The target was a carrier domain-containing protein from a Gemmatimonadota bacterium.

Target sequence: MERSELLKLALETLADYDTMMPSGPPDTLDEATVLFGPEGVFDSIGLVSFIAELEEAVNDEARAEITIADERALSAEKSPFRSLGALVDHVADRLGDG

Starting nanobody, numbered sequentially along the chain: DVQLQESGGGSVQAGGSLTLSCTASGLFSRKYIMGWYRQAPGKERELIATIDYEGSTNYKDSVQGRFIITRDNTGDNTKSTVTLQMNRLKPEDTAVYYCNTEHKYIRTETWGQGTRVTVSS

Predicted complex (target, then binder):
Amino acid sequence: MERSELLKLALETLADYDTMMPSGPPDTLDEATVLFGPEGVFDSIGLVSFIAELEEAVNDEARAEITIADERALSAEKSPFRSLGALVDHVADRLGDG
Amino acid sequence: DVQLQESGGGSVQAGGSLTLSCTASGLFSRKYIMGWYRQAPGKERELIATIDYEGSTNYKDSVQGRFIITRDNTGDNTKSTVTLQMNRLKPEDTAVYYCNTEHKYIRTETWGQGTRVTVSS
Repeated sequence: MERSELLKLALETLADYDTMMPSGPPDTLDEATVLFGPEGVFDSIGLVSFIAELEEAVNDEARAEITIADERALSAEKSPFRSLGALVDHVADRLGDG
Repeated sequence: DVQLQESGGGSVQAGGSLTLSCTASGLFSRKYIMGWYRQAPGKERELIATIDYEGSTNYKDSVQGRFIITRDNTGDNTKSTVTLQMNRLKPEDTAVYYCNTEHKYIRTETWGQGTRVTVSS
């Protein structure tokens, strides 16, 4: 998948989780949207649910079998969950491994 | 990207009916709002009707009660077909009709190429 296609899929998946955002969704979602932590749209439950759904959607669309939250993600110097753009970059890297 | 395929235009006598159809593909979200705009010669493009994924509709006052927008979504949410049933057509309804999608939060829009509707007196 091209990065632009992956970003579109990730944004659209994120948008469907608006009801799991404790403070409600911002007016606009884009790749700068903070996912978790201060200013993040999700608490831990929302983040885990979103990651699971995104993983399924990406694997279906790309006919892949990646894991988004693996040891490599957990040990990364910068969290891939700091923004949607960072998460998309992480997912693109996982798809490249395959 | 979202892609739109429109159909259903044509010519009809005043008082008649036409149905327009628009199929959007490449959706991965339930937050796309779909709708119809129209543009008569020499006038600005105007919003006629919208429908969200759950079927909630809004209509311009001048078509309320005459036009009916409906939406059929595929089970996997990758395609949606919107239908505009236009009843009791008037010469003033003559225009090019454009299907539109807009994502509620991402704000991207996609436009159809337009479908001509002509209503003769």

All structures and binding effects here are model predictions, and none is an experimental finding.

The first variant combined R107→N and T108→S in the binder's CDR3. R107 had hydrogen-bonded to the backbone of target D27, while T108 had no stable contact. Once these mutations were adopted, the binder was predicted to bind more tightly. N107 made no lasting contact, S108 just grazed target K8, and binder F28 lost a backbone hydrogen bond to target E12. These contacts did not explain the gain, but both mutations went into the current lead.

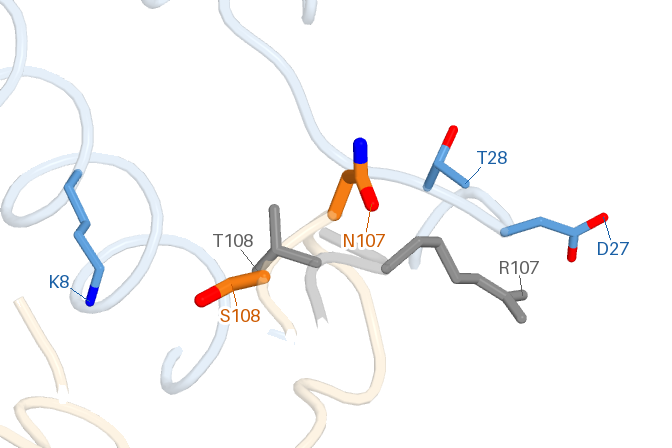
R107→N and T108→S near target K8, D27 and T28, with old side chains gray, new ones orange and target residues blue. These views use one predicted model apiece and draw its polar contacts as dashes; a bond that most other predictions lack is treated as absent in the text.

Next came E102→Y, at a CDR3 position with no steady partner, and S108→E, beside target K8. Given this pair, the model expected essentially unaltered binding. Y102 found no partner either. E108 and binder D1 both formed salt bridges with K8, but binder I106 stopped packing against target E12, which may have offset them. Neither mutation was kept.

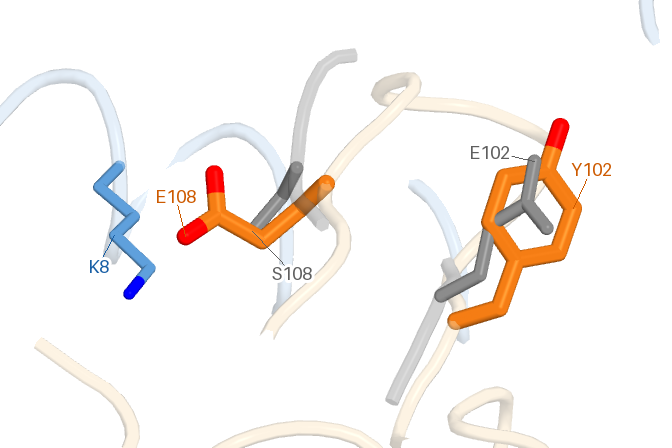
S108→E and E102→Y, with target K8.

S29→A in CDR1 was paired with S108→K. Binder S29 had rested against target E12 and hydrogen-bonded to target D16. When binding was assessed, the variant was predicted to bind far less strongly than the current lead. It could not be placed reliably on the target. Alanine lacks serine's hydroxyl, and the new lysine might have repelled target K8, so either could have been responsible.

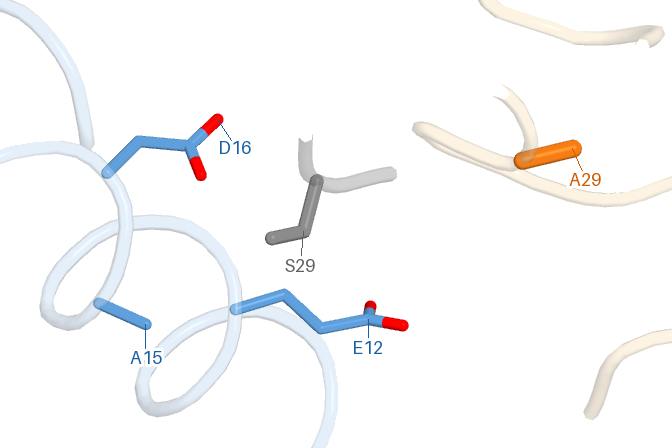
S29→A beside target E12, A15 and D16, with the variant overlaid on the earlier pose.

F28→Y and Y32→K changed two CDR1 aromatics. F28 had packed against target L9 and E12, while Y32 lay against E12 and hydrogen-bonded to it and to target K8. With both introduced, predicted binding weakened sharply. No dependable pose emerged. Lysine could in principle pair with E12, but it may have been a poor substitute for a flat ring so near K8.

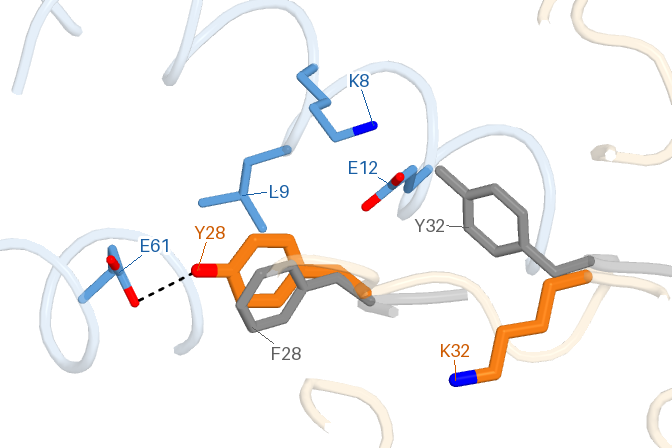
F28→Y and Y32→K, with target K8, L9, E12 and E61.

R30→A and I106→L followed. Binder R30 had made a backbone hydrogen bond to target D16, and I106 had packed against target L11 and E12. The verdict was probably a much worse binder. A30 lost its contact, and L106 touched target L11 and L29. Binder S29 also let go of E12 and D16, and F28 of target L9, suggesting that CDR1 had loosened more broadly.

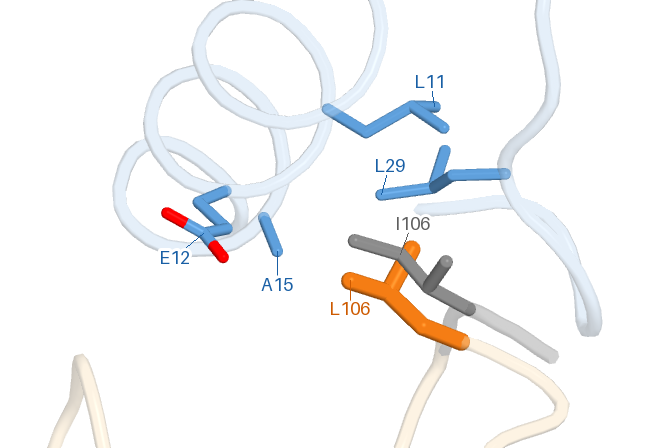
I106→L among target L11, E12, A15 and L29.

F28→H was tested alone, replacing the binder ring that lay against target L9 and E12. Once it was made, the binder was expected to grip the target more tightly than the current lead. Histidine kept the same partners, so the contacts offered no explanation, though a smaller, more polar ring may have suited a site shared by a leucine and a glutamate. H28 was carried forward.

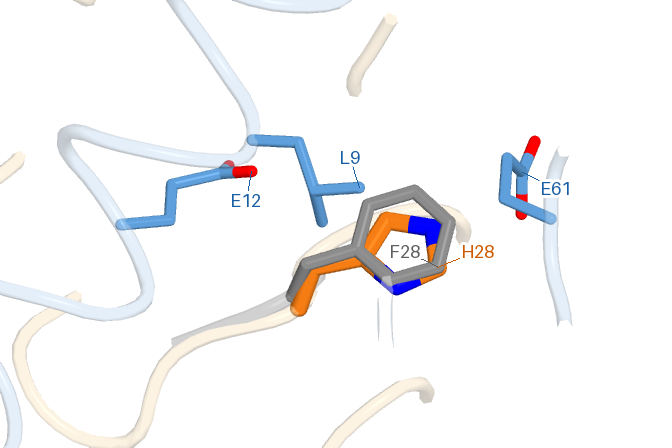
F28→H, with target L9, E12 and E61.

H103→Y altered a CDR3 residue that only brushed target A15. With this mutation adopted, modelled binding became far looser. The complex had no trustworthy arrangement. Although histidine had made little contact, the space beside the target helix may have been too tight for a longer, rigid ring.

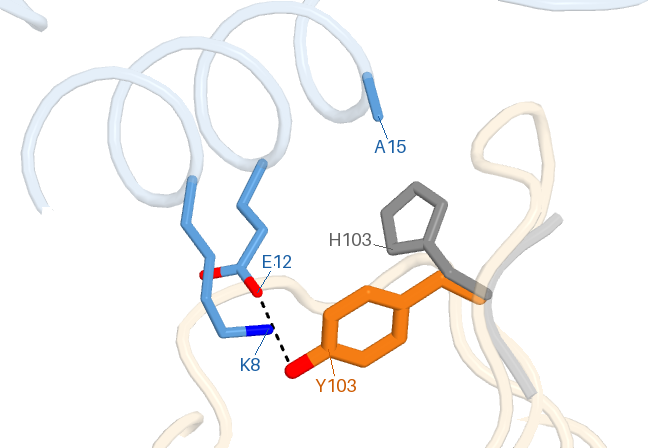
H103→Y near target K8, E12 and A15.

R30→W was combined with I106→V. In the current lead, binder R30 held target D16 through packing, a salt bridge and a backbone hydrogen bond, while I106 leaned on target L11 and E12. Given these mutations, the model expected greatly diminished binding. It found no convincing pose. Tryptophan removed the charge that complemented D16, and valine shortened a hydrophobic side chain; both were plausible costs.

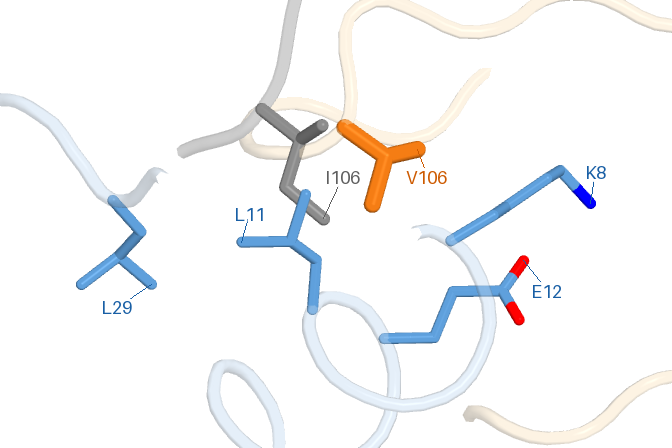
I106→V, with target K8, L11, E12 and L29.

S108→K then returned by itself, at the binder position that skimmed target K8. On assessment, the variant was predicted to bind far less strongly than the current lead. K108 still barely reached K8, and binder N77 gained a hydrogen bond to target D16. Repulsion between the lysines was a reasonable inference, since glutamate had been tolerated here. This mutation might therefore have accounted for the earlier loss with S29→A.

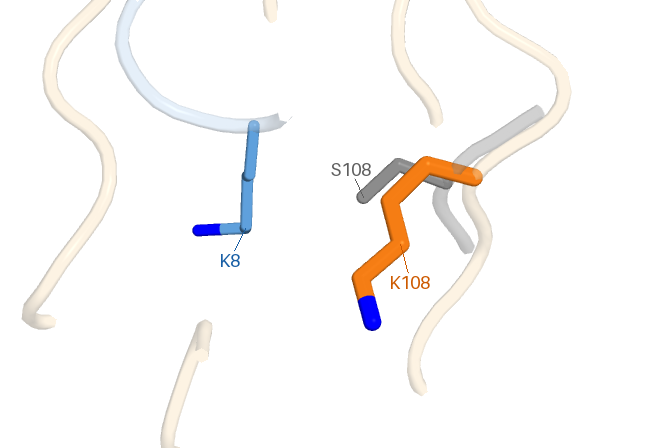
S108→K beside target K8.

The reversion H28→F came with R30→N. Binder H28 had lain against target L9 and E12, and R30 had engaged target D16. When the pair was introduced, computed binding weakened greatly. F28 touched only E12, N30 had no stable partner, binder S29 lost E12 and D16, and binder K31 slipped off target A15, although binder D1 gained a salt bridge to target K8. The loosening resembled that seen with R30→A, hinting that arginine helped to seat CDR1.

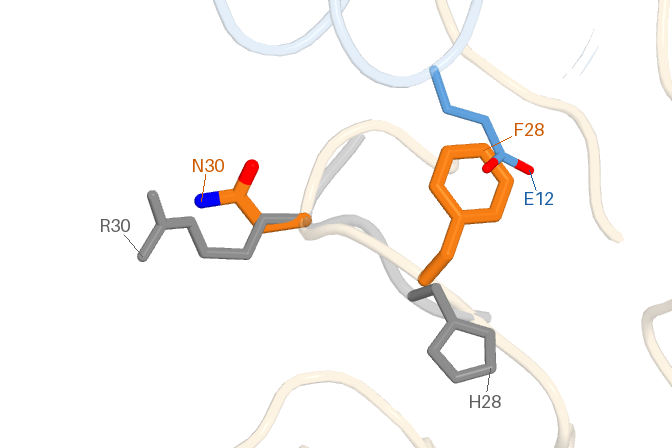
H28→F and R30→N near target E12, with the old binder overlaid on the new pose.

K31→I replaced a CDR1 lysine that packed against target A15 and D16 and formed a salt bridge with target D18. The prediction was a much worse binder. No reliable pose was obtained. Lysine had offered both a hydrocarbon stem for packing and a charged tip, and the shorter, uncharged isoleucine presumably could not serve this acidic patch.

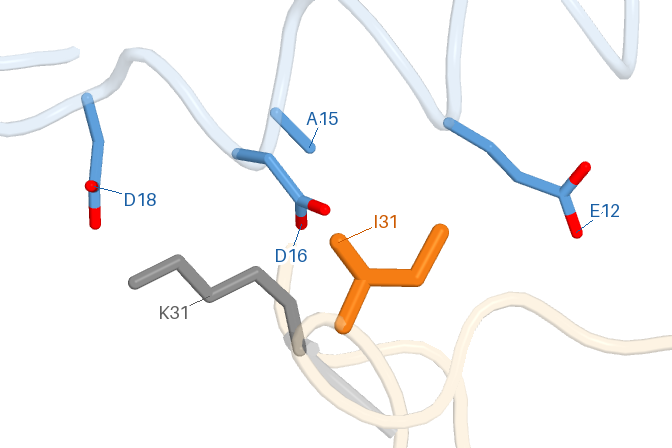
K31→I beside target E12, A15, D16 and D18, with the variant overlaid on the earlier pose.

L27→V and Y32→E both lay in CDR1. L27 had grazed target E12, whereas Y32 had packed against it and hydrogen-bonded to it. Once these were made, the expected grip was far looser than the current lead's. Neither new residue held a contact, binder H28 left target L9, and binder S29 left E12 and D16. A carboxylate facing E12 was a likely cause, though valine's share was unknown.

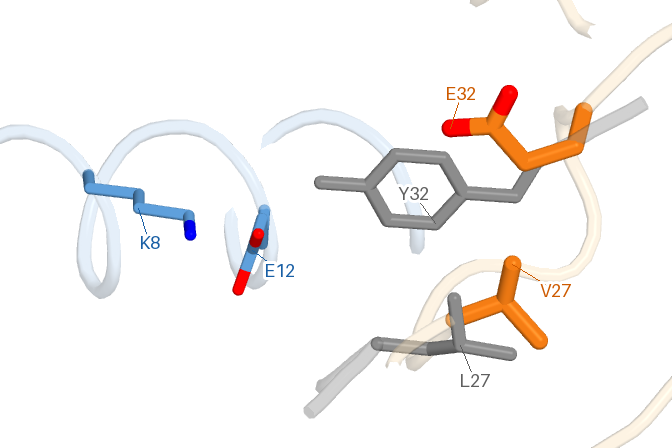
Y32→E and L27→V, with target K8 and E12.

H28→N was paired with Y105→G. Binder H28 had contacted target L9 and E12. Y105, in CDR3, had packed against target A15, D18, P25 and L29, hydrogen-bonding to D18 and, backbone to backbone, to L29. With both adopted, the binder was predicted to bind far more loosely. N28 kept its partners and added a backbone hydrogen bond to E12, but G105 retained only the backbone bond to L29, and binder I106 lost E12. Emptying the space between the target's helix and loop seemed the likelier cause.

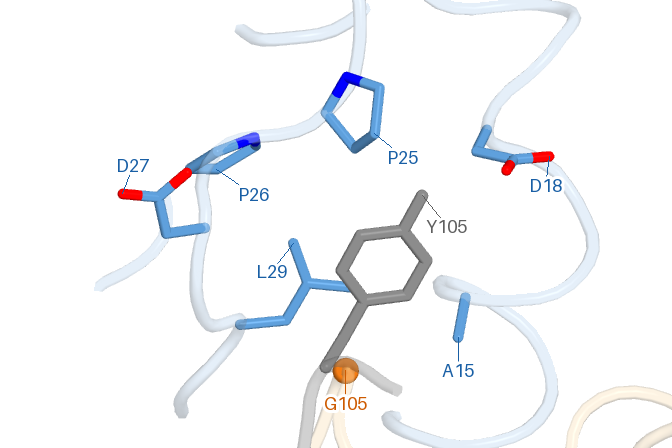
Y105→G, with target A15, D18, P25, P26, D27 and L29.

H103→L and Y105→L changed the binder residue that brushed target A15 and the ring that bridged the target's helix and loop. Given both, the model expected improved binding. L103 now packed against A15. L105 gave up target D18 but nestled against target A15, P25, T28 and L29, keeping the backbone bond. Binder I106 also reached L29, and binder H28 gained a backbone hydrogen bond to target E12. Leucines appeared to suit this largely nonpolar patch, although their separate effects were unknown. Both joined the current lead.

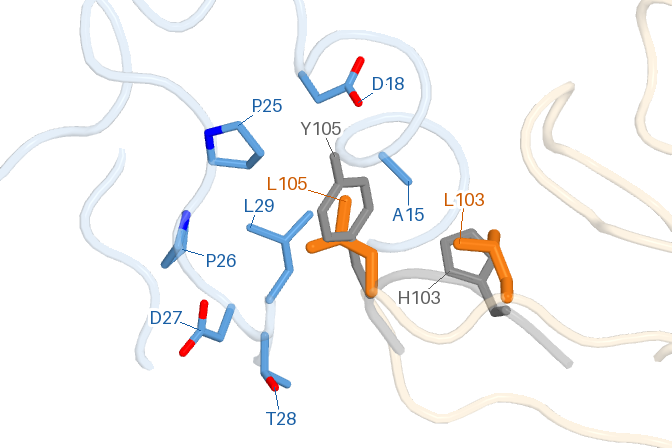
Y105→L and H103→L, with target A15, D18 and the loop from P25 to L29.

S29→T and Y32→N altered two binder residues that packed against target E12, with S29 also hydrogen-bonded to target D16 and Y32 to E12. This variant was assessed as likely to bind far less strongly than the current lead. T29 preserved serine's contacts, whereas N32 held none. The missing ring was thus the stronger suspect, asparagine perhaps being too short to reach E12.

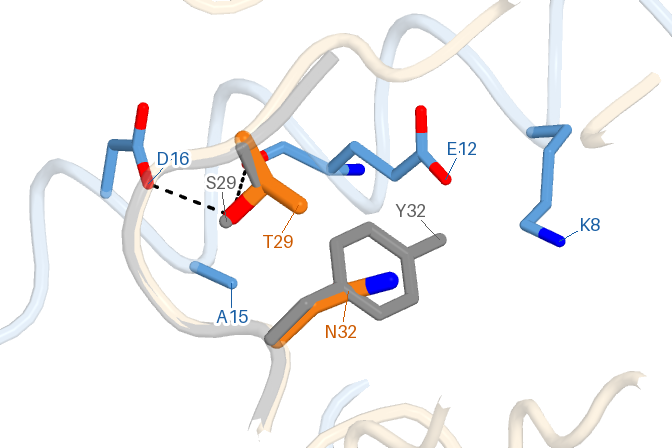
S29→T and Y32→N, with target K8, E12, A15 and D16.

G26→K put a long side chain on a CDR1 position that only skimmed target E12. With it introduced, predicted binding stayed about the same. K26 likewise hardly touched E12, and binder D1 gained a salt bridge to target K8. The position was probably too peripheral for the added charge to matter, and the mutation was not kept.

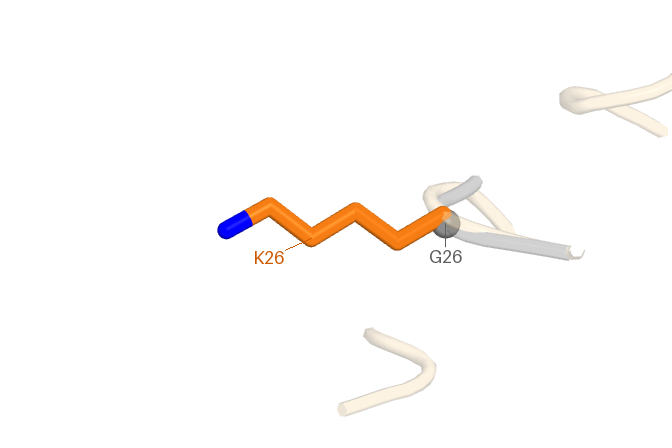
G26→K, with no target residue near enough to be drawn.

Y32→L was combined with I106→V. Binder Y32 had packed against and hydrogen-bonded to target E12, and I106 now contacted target K8, L11, E12 and L29. The forecast was a much worse binder. No credible pose was found. Leucine lacked tyrosine's hydroxyl and valine offered less packing surface, so the loss could have come from either.

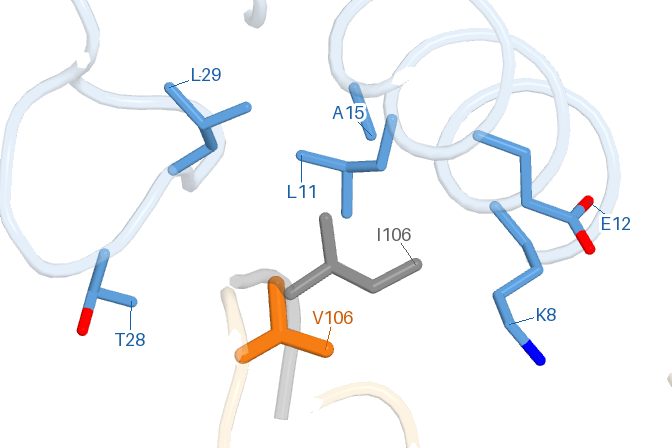
I106→V among target K8, L11, E12, A15, T28 and L29, with the variant overlaid on the earlier pose.

The best design overall carried F28→H, H103→L, Y105→L, R107→N and T108→S. It was predicted to bind far better than the starting nanobody, with a confidently modelled interface.

Final sequence: DVQLQESGGGSVQAGGSLTLSCTASGLHSRKYIMGWYRQAPGKERELIATIDYEGSTNYKDSVQGRFIITRDNTGDNTKSTVTLQMNRLKPEDTAVYYCNTELKLINSETWGQGTRVTVSS

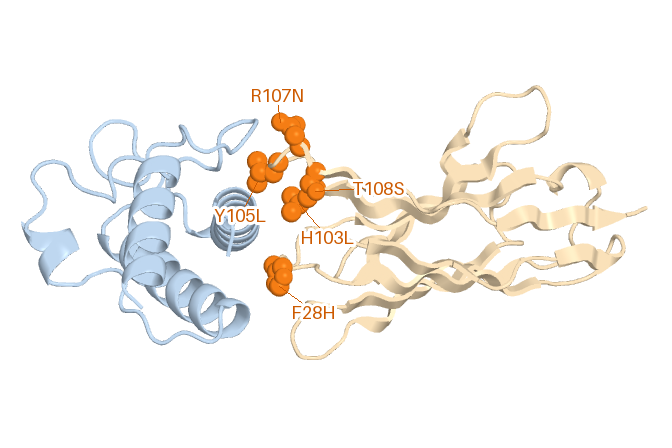
The whole final complex, with the target pale blue, the binder pale orange and side chains that differ from the start as orange spheres.

The predictions favored a binder that met the acidic face of the target helix with a polar, positively charged CDR1. That meant histidine at 28 against target L9 and E12, a small hydroxyl side chain at 29 and arginine at 30 for target D16, lysine at 31 for target D18, and tyrosine at 32 on E12. In CDR3 they favored medium-sized aliphatic side chains: leucine at 103 on target A15, leucine at 105 between A15 and the target's P25–L29 loop, and isoleucine at 106 against target K8, L11, E12 and L29. Binder N107 and S108 were favored together, despite making little contact.

The clearest things to avoid, each tested alone, were isoleucine at binder position 31, tyrosine at 103 and lysine at 108. Replacing binder R30, Y32 or I106, or reducing position 105 to glycine, also accompanied large predicted losses, though always alongside a second mutation. New salt bridges to target K8 came with no predicted gain.